Side-chain substitutions in a nanobody designed against a DUF1330 protein

The target was a bacterial DUF1330 domain-containing protein with the sequence: MTAYVIFIREKTNDPEELKLYSAKAPIGLEGHPVTPLAVYGVHEVIEGPEAEGAALLEFPSFEEAKAWYYSPAYQDAVQHRLKGGTYRGMIIEGIPKEEKGVFFE

The starting nanobody, numbered sequentially rather than by an antibody scheme, was: EVQLVESGGGLVQPGGSLTLSCAASGSILSNNVMAWYRQAPGKKRELVAGINVEGTAVYADSVKGRFTISRDNAKNSVYLQMNSLRAEDTAVYYCAVIEVGRTIRFHWGQGTLVTVSS

The predicted pose of the binder on its target:
Amino acid sequence: MTAYVIFIREKTNDPEELKLYSAKAPIGLEGHPVTPLAVYGVHEVIEGPEAEGAALLEFPSFEEAKAWYYSPAYQDAVQHRLKGGTYRGMIIEGIPKEEKGVFFE
Amino acid sequence: EVQLVESGGGLVQPGGSLTLSCAASGSILSNNVMAWYRQAPGKKRELVAGINVEGTAVYADSVKGRFTISRDNAKNSVYLQMNSLRAEDTAVYYCAVIEVGRTIRFHWGQGTLVTVSS
Repeated sequence: MTAYVIFIREKTNDPEELKLYSAKAPIGLEGHPVTPLAVYGVHEVIEGPEAEGAALLEFPSFEEAKAWYYSPAYQDAVQHRLKGGTYRGMIIEGIPKEEKGVFFE
Repeated sequence: EVQLVESGGGLVQPGGSLTLSCAASGSILSNNVMAWYRQAPGKKRELVAGINVEGTAVYADSVKGRFTISRDNAKNSVYLQMNSLRAEDTAVYYCAVIEVGRTIRFHWGQGTLVTVSS
């Protein structure tokens, strides 16, 4: 079952910490089957509190998403993100994709 | 396709300095995170330094204050300046490019040996 990680940045507290995070976070991706779907691109808040942006990552399973998030490399990087900003983060279960042809085509 | 070629390794005395270079084919470096890793005999490969597209650098604790990573996008190259070298810095040093697109791909060079010995 596909899983998605959602990060919503509500506020920047220390931009220099976020710069350190941006340098470290990609290093922590080694060996994890992540597909970046959105990374703080153009956004519009259509309801609820203001947000500075959002990221959406796809993993093949909930276990793979957790393995990445709690990996030593990502946990080292995430300390900078959490010092640098206030976020809401969650992992959510996807639904099966319906594809035609050979499973996905 | 991405090719990475490290150079600048060699024998150096403790306390000495050495500059490693990594040249990439194409324009892959200008849009991606670059890193230096090292692997000593009998040890796992470890991160030494990383630098993102904006020039923000991060370092392993063991090399902070002694090593400096830099990039030159015009020459499609990344460098590791190593100062105050110690015996424990002896390793094969690898350049890596972390390509972030629809998939995440790590590209590796062949490595260059650095030996710190009196």

All structures and effects on binding described here were computed by a predictive model, and none was measured at the bench.

The first step, N52Y in CDR2, gave a large predicted loss in binding. Asn52 had hydrogen-bonded to target Ser22 and rested against target Ala23, whereas the variant could not be placed reliably. An aromatic ring may have been too bulky so near the target helix.

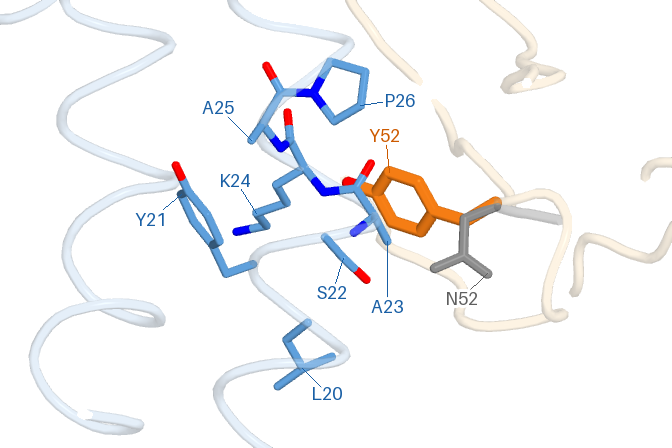
N52Y overlaid on the parent's pose near target Ser22 and Ala23, with the old side chain gray, the new one orange and target residues blue. Here and below, any dashes link polar atoms that lie close in one sampled model; the description keeps to bonds found in a majority of the models.

The CDR2 pair N52L and T56L was predicted to bind much more weakly than the parent. Thr56 had lain against target Lys19, Leu20 and Ala23, and leucine at position 52 could not supply asparagine's hydrogen bond. No dependable complex emerged, and the two effects could not be separated.

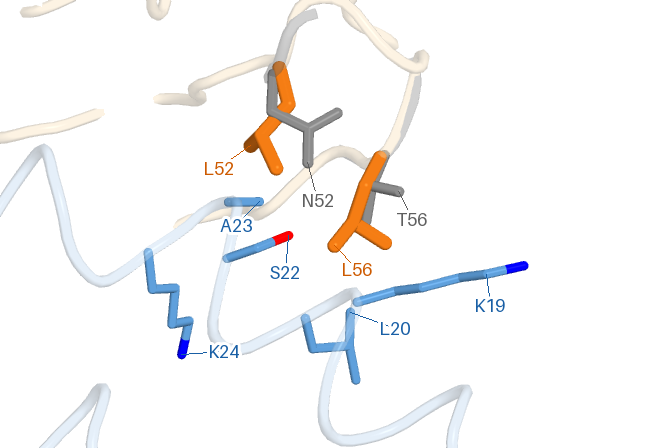
N52L and T56L overlaid on the parent's pose near target Lys19, Leu20, Ser22 and Ala23.

With A57L in CDR2 and F106Y in CDR3, predicted affinity was lower. Ala57 had only grazed target Leu20, while Phe106 had covered target Ile27, Leu29 and Glu30. Both side chains grew, but the variant's placement was too uncertain to show whether either was crowded.

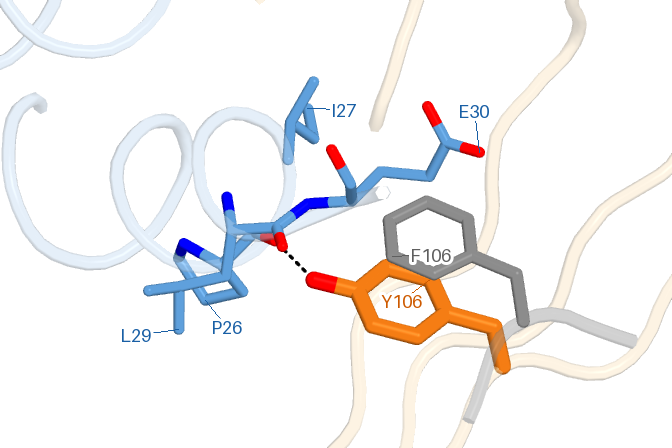
F106Y beside target Ile27, Leu29 and Glu30.

Combining V33F in CDR1 with T56Y produced a predicted loss. Val33 had touched target Pro26, on the same helical stretch that Thr56 met. Two aromatic rings may have been hard to fit in place of compact side chains, although there was no trustworthy pose to confirm this.

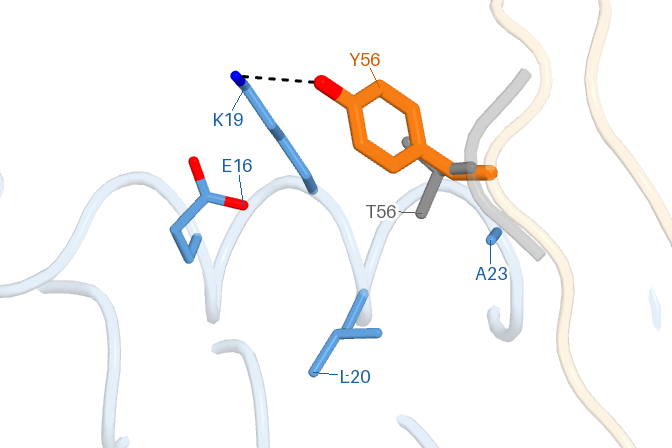
T56Y beside target Lys19, Leu20 and Ala23.

The CDR3 substitution I104V was predicted to bind more tightly, and this variant became the parent. Valine, one carbon smaller, kept isoleucine's contacts with target Leu29, Val34 and Pro36. It may have fitted this hydrophobic patch more comfortably, but the unchanged contacts did not explain the gain.

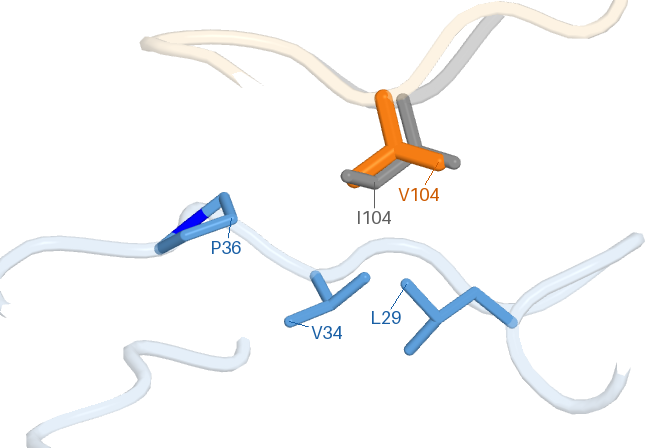
I104V beside target Leu29, Val34 and Pro36.

Also in CDR3, I98F scored far below the new parent. Ile98 had spanned target Pro26 and Ile27, whereas phenylalanine reached only Ile27. Elsewhere, target Ala23 exchanged binder Thr56 for Val33 as a partner, and binder Val58 picked up target Leu20, suggesting that the ring shifted the nanobody's seating on the helix.

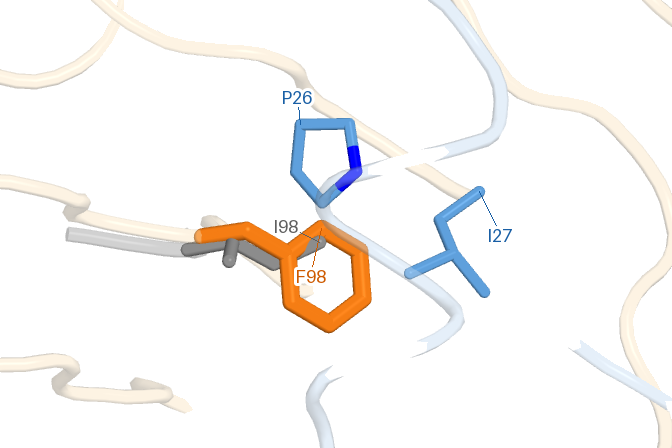
I98F beside target Pro26 and Ile27.

The next step joined G101L with F106H, and predicted affinity was much lower. Gly101 in CDR3 had scarcely reached target Pro36, and the variant had no reliable binding mode. A smaller, more polar ring at position 106 would plausibly suit target Ile27 and Leu29 poorly, though replacing glycine might also have strained the loop.

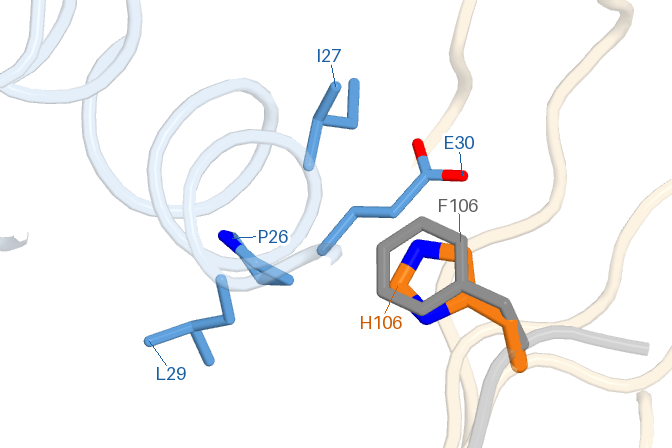
F106H beside target Ile27, Leu29 and Glu30.

Taken alone, F106Y was predicted to bind worse. Tyrosine formed hydrogen bonds to the backbone of target Pro26, Ile27 and Glu30 and still leaned on Leu29 and Glu30, but gave up phenylalanine's packing against Ile27. Binder Val100 gained contact with target Pro26, while binder Asn52 lost its bond to target Ser22. The new hydrogen bonds perhaps failed to repay the cost of taking a hydroxyl out of water.

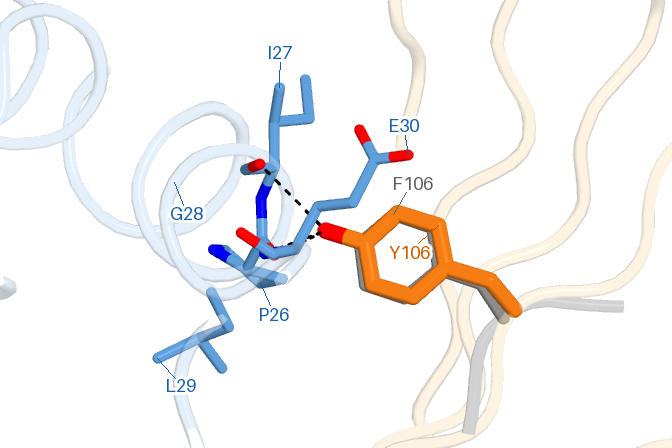
F106Y beside target Pro26, Ile27, Leu29 and Glu30.

A variant carrying G101S and the reversion V104I scored below the parent. Serine remained at the fringe of target Pro36, and isoleucine met the same target residues as valine. The result agreed with the earlier preference for Val104, leaving serine's own effect unknown.

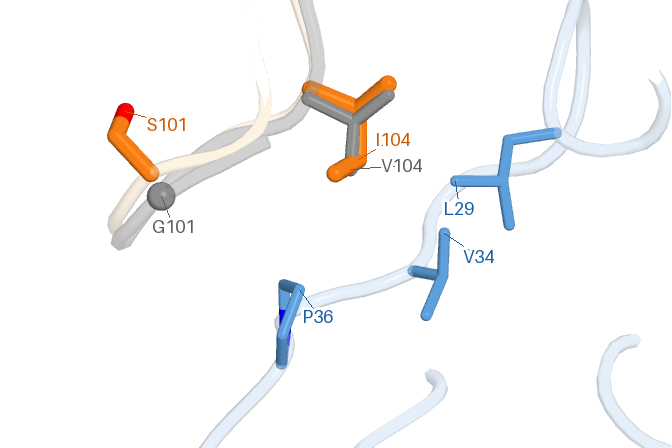
G101S and V104I with target Leu29, Val34 and Pro36.

Pairing V33F with T56R brought a large predicted loss. Compact side chains facing target Pro26 and target Lys19, Leu20 and Ala23 again gave way to bulky ones, and the complex could not be modelled with confidence. Crowding was plausible, and arginine may also have been repelled by target Lys19.

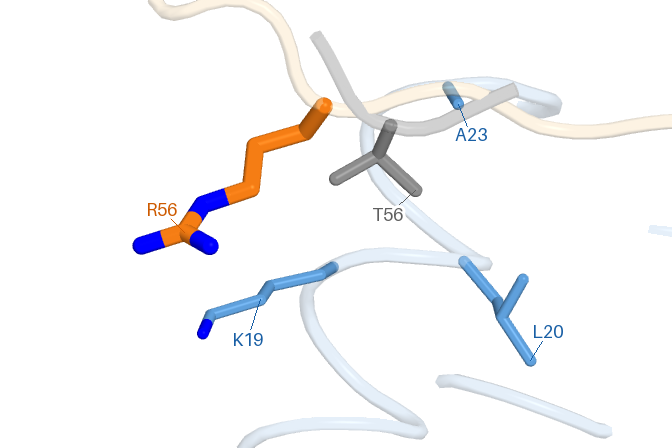
T56R beside target Lys19, Leu20 and Ala23.

In CDR1, I28L and N32S together gave a predicted gain, and both were carried forward. Neither position touched the target consistently before or after. Binder Val100 gained contact with target Pro26, and the bond from binder Asn52 to target Ser22 disappeared, so that bond seemed dispensable. An indirect effect on loop shape was possible, but neither substitution could be credited alone.

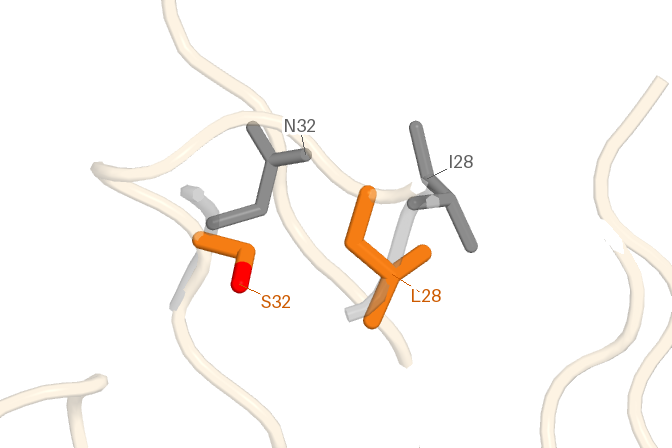
I28L and N32S, with no target residue near enough to be drawn.

On this parent, F106L was predicted to bind far more weakly. Leucine retained only target Glu30, losing Ile27 and Leu29. Glu30 in turn lost its salt bridge with Arg45 and its contact with Trp108, both in the binder's framework. Hydrophobicity alone appeared insufficient, and the phenyl ring's shape may have helped hold this whole edge in place.

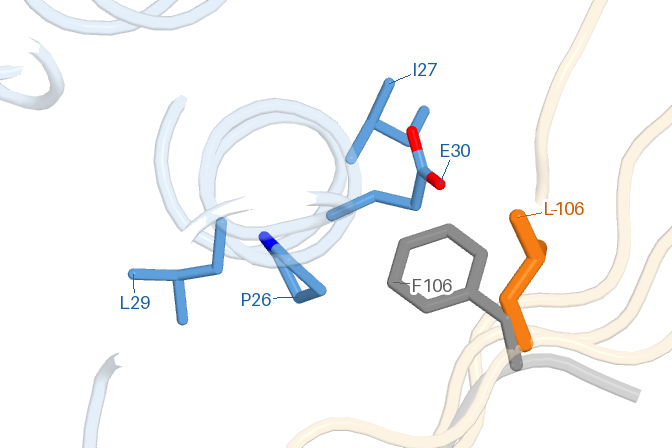
F106L beside target Ile27, Leu29 and Glu30.

The CDR3 substitutions I98T and V100T scored far below the parent. Position 98 kept target Pro26 but lost Ile27, while position 100, which had bridged target Pro26, Leu29 and Pro36, retained only Pro36. Threonine's hydroxyl was probably a poor match for this nonpolar surface at one or both positions.

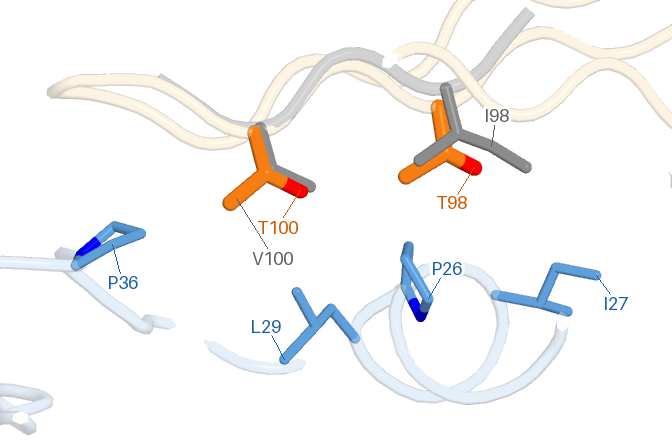
I98T and V100T beside target Pro26, Ile27, Leu29 and Pro36.

With F106W, predicted affinity was lower. Tryptophan stayed against target Ile27 and Glu30 but lost Leu29. Binder Val100 also parted from target Leu29, and binder Ile98 from target Ile27, suggesting that the larger ring disturbed the packing of its neighbours.

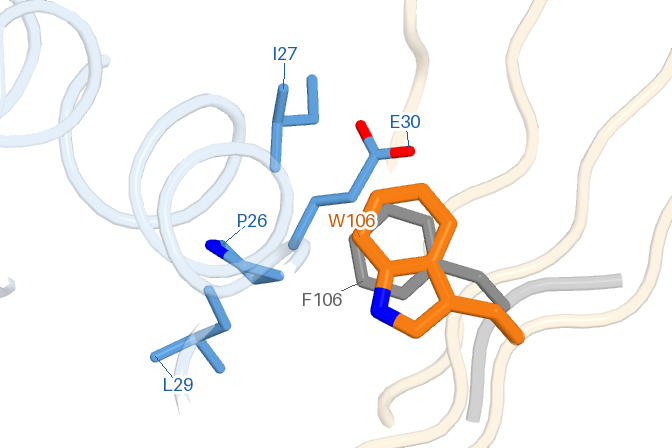
F106W beside target Ile27, Leu29 and Glu30.

E54D in CDR2 was predicted to bind better and became the parent. Glutamate had made no consistent target contact, whereas the shorter aspartate just brushed target Lys19. Attraction between the opposite charges may have helped, though so faint a contact was weak evidence. The gain came even as binder Thr56 lost target Ala23 and binder Ile98 lost target Ile27.

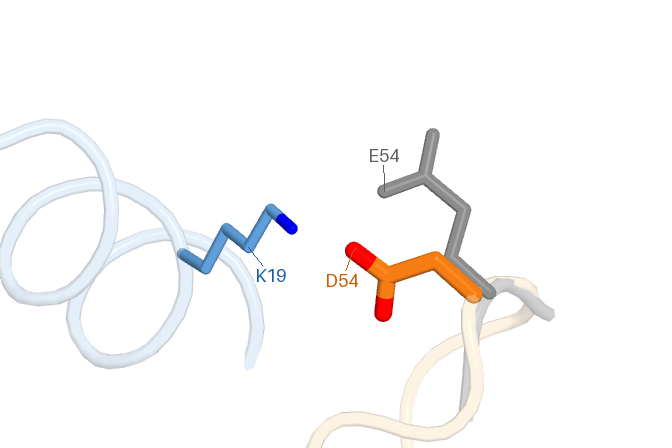
E54D near target Lys19.

Another CDR2 substitution, G50Q, produced a large predicted loss. Gly50 had been only just within reach of target Ile27, and the glutamine variant found no convincing placement. There may have been too little room for a long side chain there.

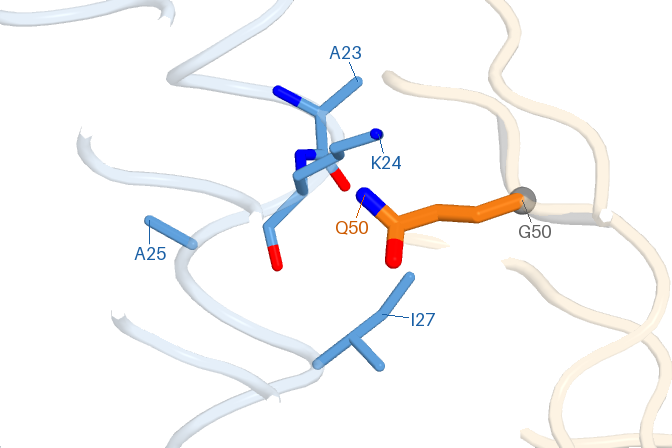
G50Q overlaid on the parent's pose near target Ala23, Lys24 and Ile27.

S32T with V100I left predicted affinity about the same, and the parent was retained. Position 32 still had no lasting target contact, and isoleucine met target Pro26, Leu29 and Pro36 as valine had. Binder Thr56 and Ile98 regained target Ala23 and Ile27, respectively, without a net benefit.

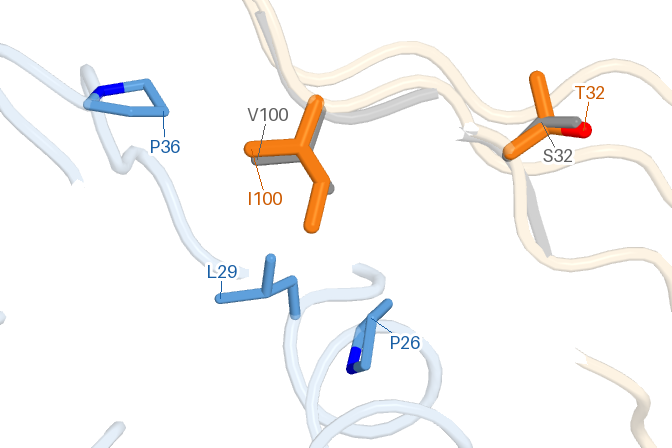
S32T and V100I with target Pro26, Leu29 and Pro36.

The combination of V100D and G101R was predicted to bind much worse. Aspartate kept target Pro26 but lost Leu29 and Pro36, and arginine, like glycine, hardly met Pro36. Binder Val33 and Thr56 picked up target Ala23, and binder Ile98 regained target Ile27. These contacts may have been outweighed by the cost of a charge against the hydrophobic patch, although arginine's share was unknown.

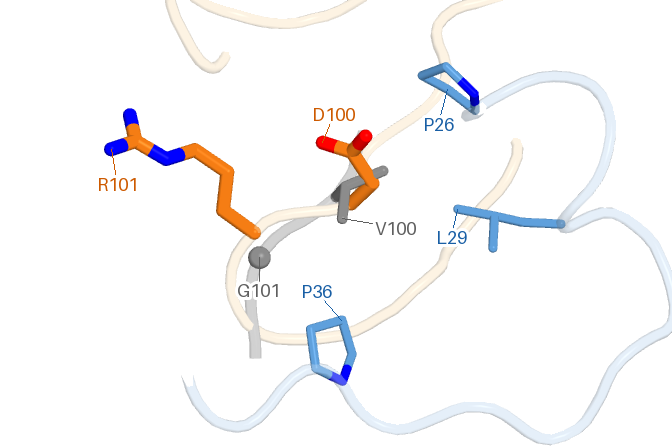
V100D and G101R beside target Pro26, Leu29 and Pro36.

With I98T and V100I, the design scored far below the parent. Thr98 still met target Pro26, but Ile100 lacked valine's contacts with target Leu29 and Pro36. Binder Phe106 lost target Ile27, while binder Val33, Thr56 and Val58 closed on target Ala23. Because V100I had been tolerated alongside S32T, and both variants with I98T fared badly, Thr98 was the likelier cause, though it was never tested alone.

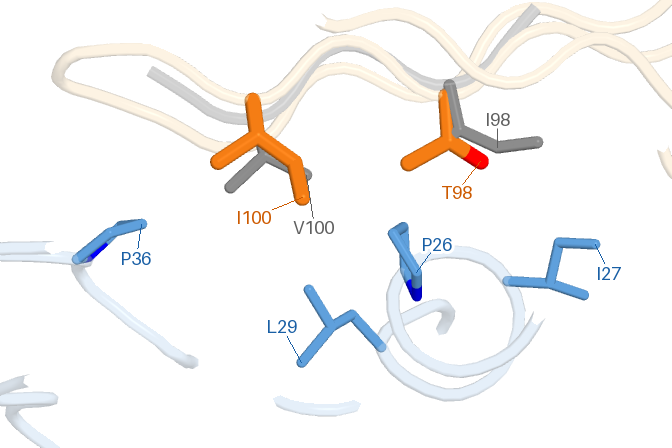
I98T and V100I beside target Pro26, Ile27, Leu29 and Pro36.

The best design carried I28L, N32S, E54D and I104V. It had a confidently modelled interface and was predicted to bind far better than the starting nanobody. Its sequence was: EVQLVESGGGLVQPGGSLTLSCAASGSLLSNSVMAWYRQAPGKKRELVAGINVDGTAVYADSVKGRFTISRDNAKNSVYLQMNSLRAEDTAVYYCAVIEVGRTVRFHWGQGTLVTVSS

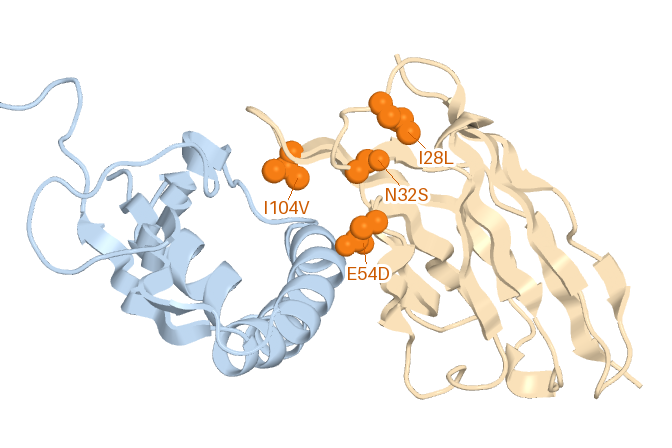
The final complex, with the target pale blue, the nanobody pale orange and the side chains of I28L, N32S, E54D and I104V as orange spheres.

Overall, the predictions favored closely fitted nonpolar side chains over target Pro26, Ile27, Leu29, Val34 and Pro36. In the binder's CDR3, this meant isoleucine at 98, valine or possibly isoleucine at 100, valine at 104 and phenylalanine at 106. Binder Val33 and Leu47 added to this cover, while binder Arg45 and Trp108 met target Glu30. Along the target helix, the favored CDR2 kept Gly50 and the compact Asn52, Thr56 and Val58, with a short acidic side chain at 54 near target Lys19. The predictions disfavored variants with added bulk at binder positions 33, 50, 52, 56 or 98, polar side chains at 98 and 100, or any tested replacement of Phe106, although several of these substitutions were seen only in pairs.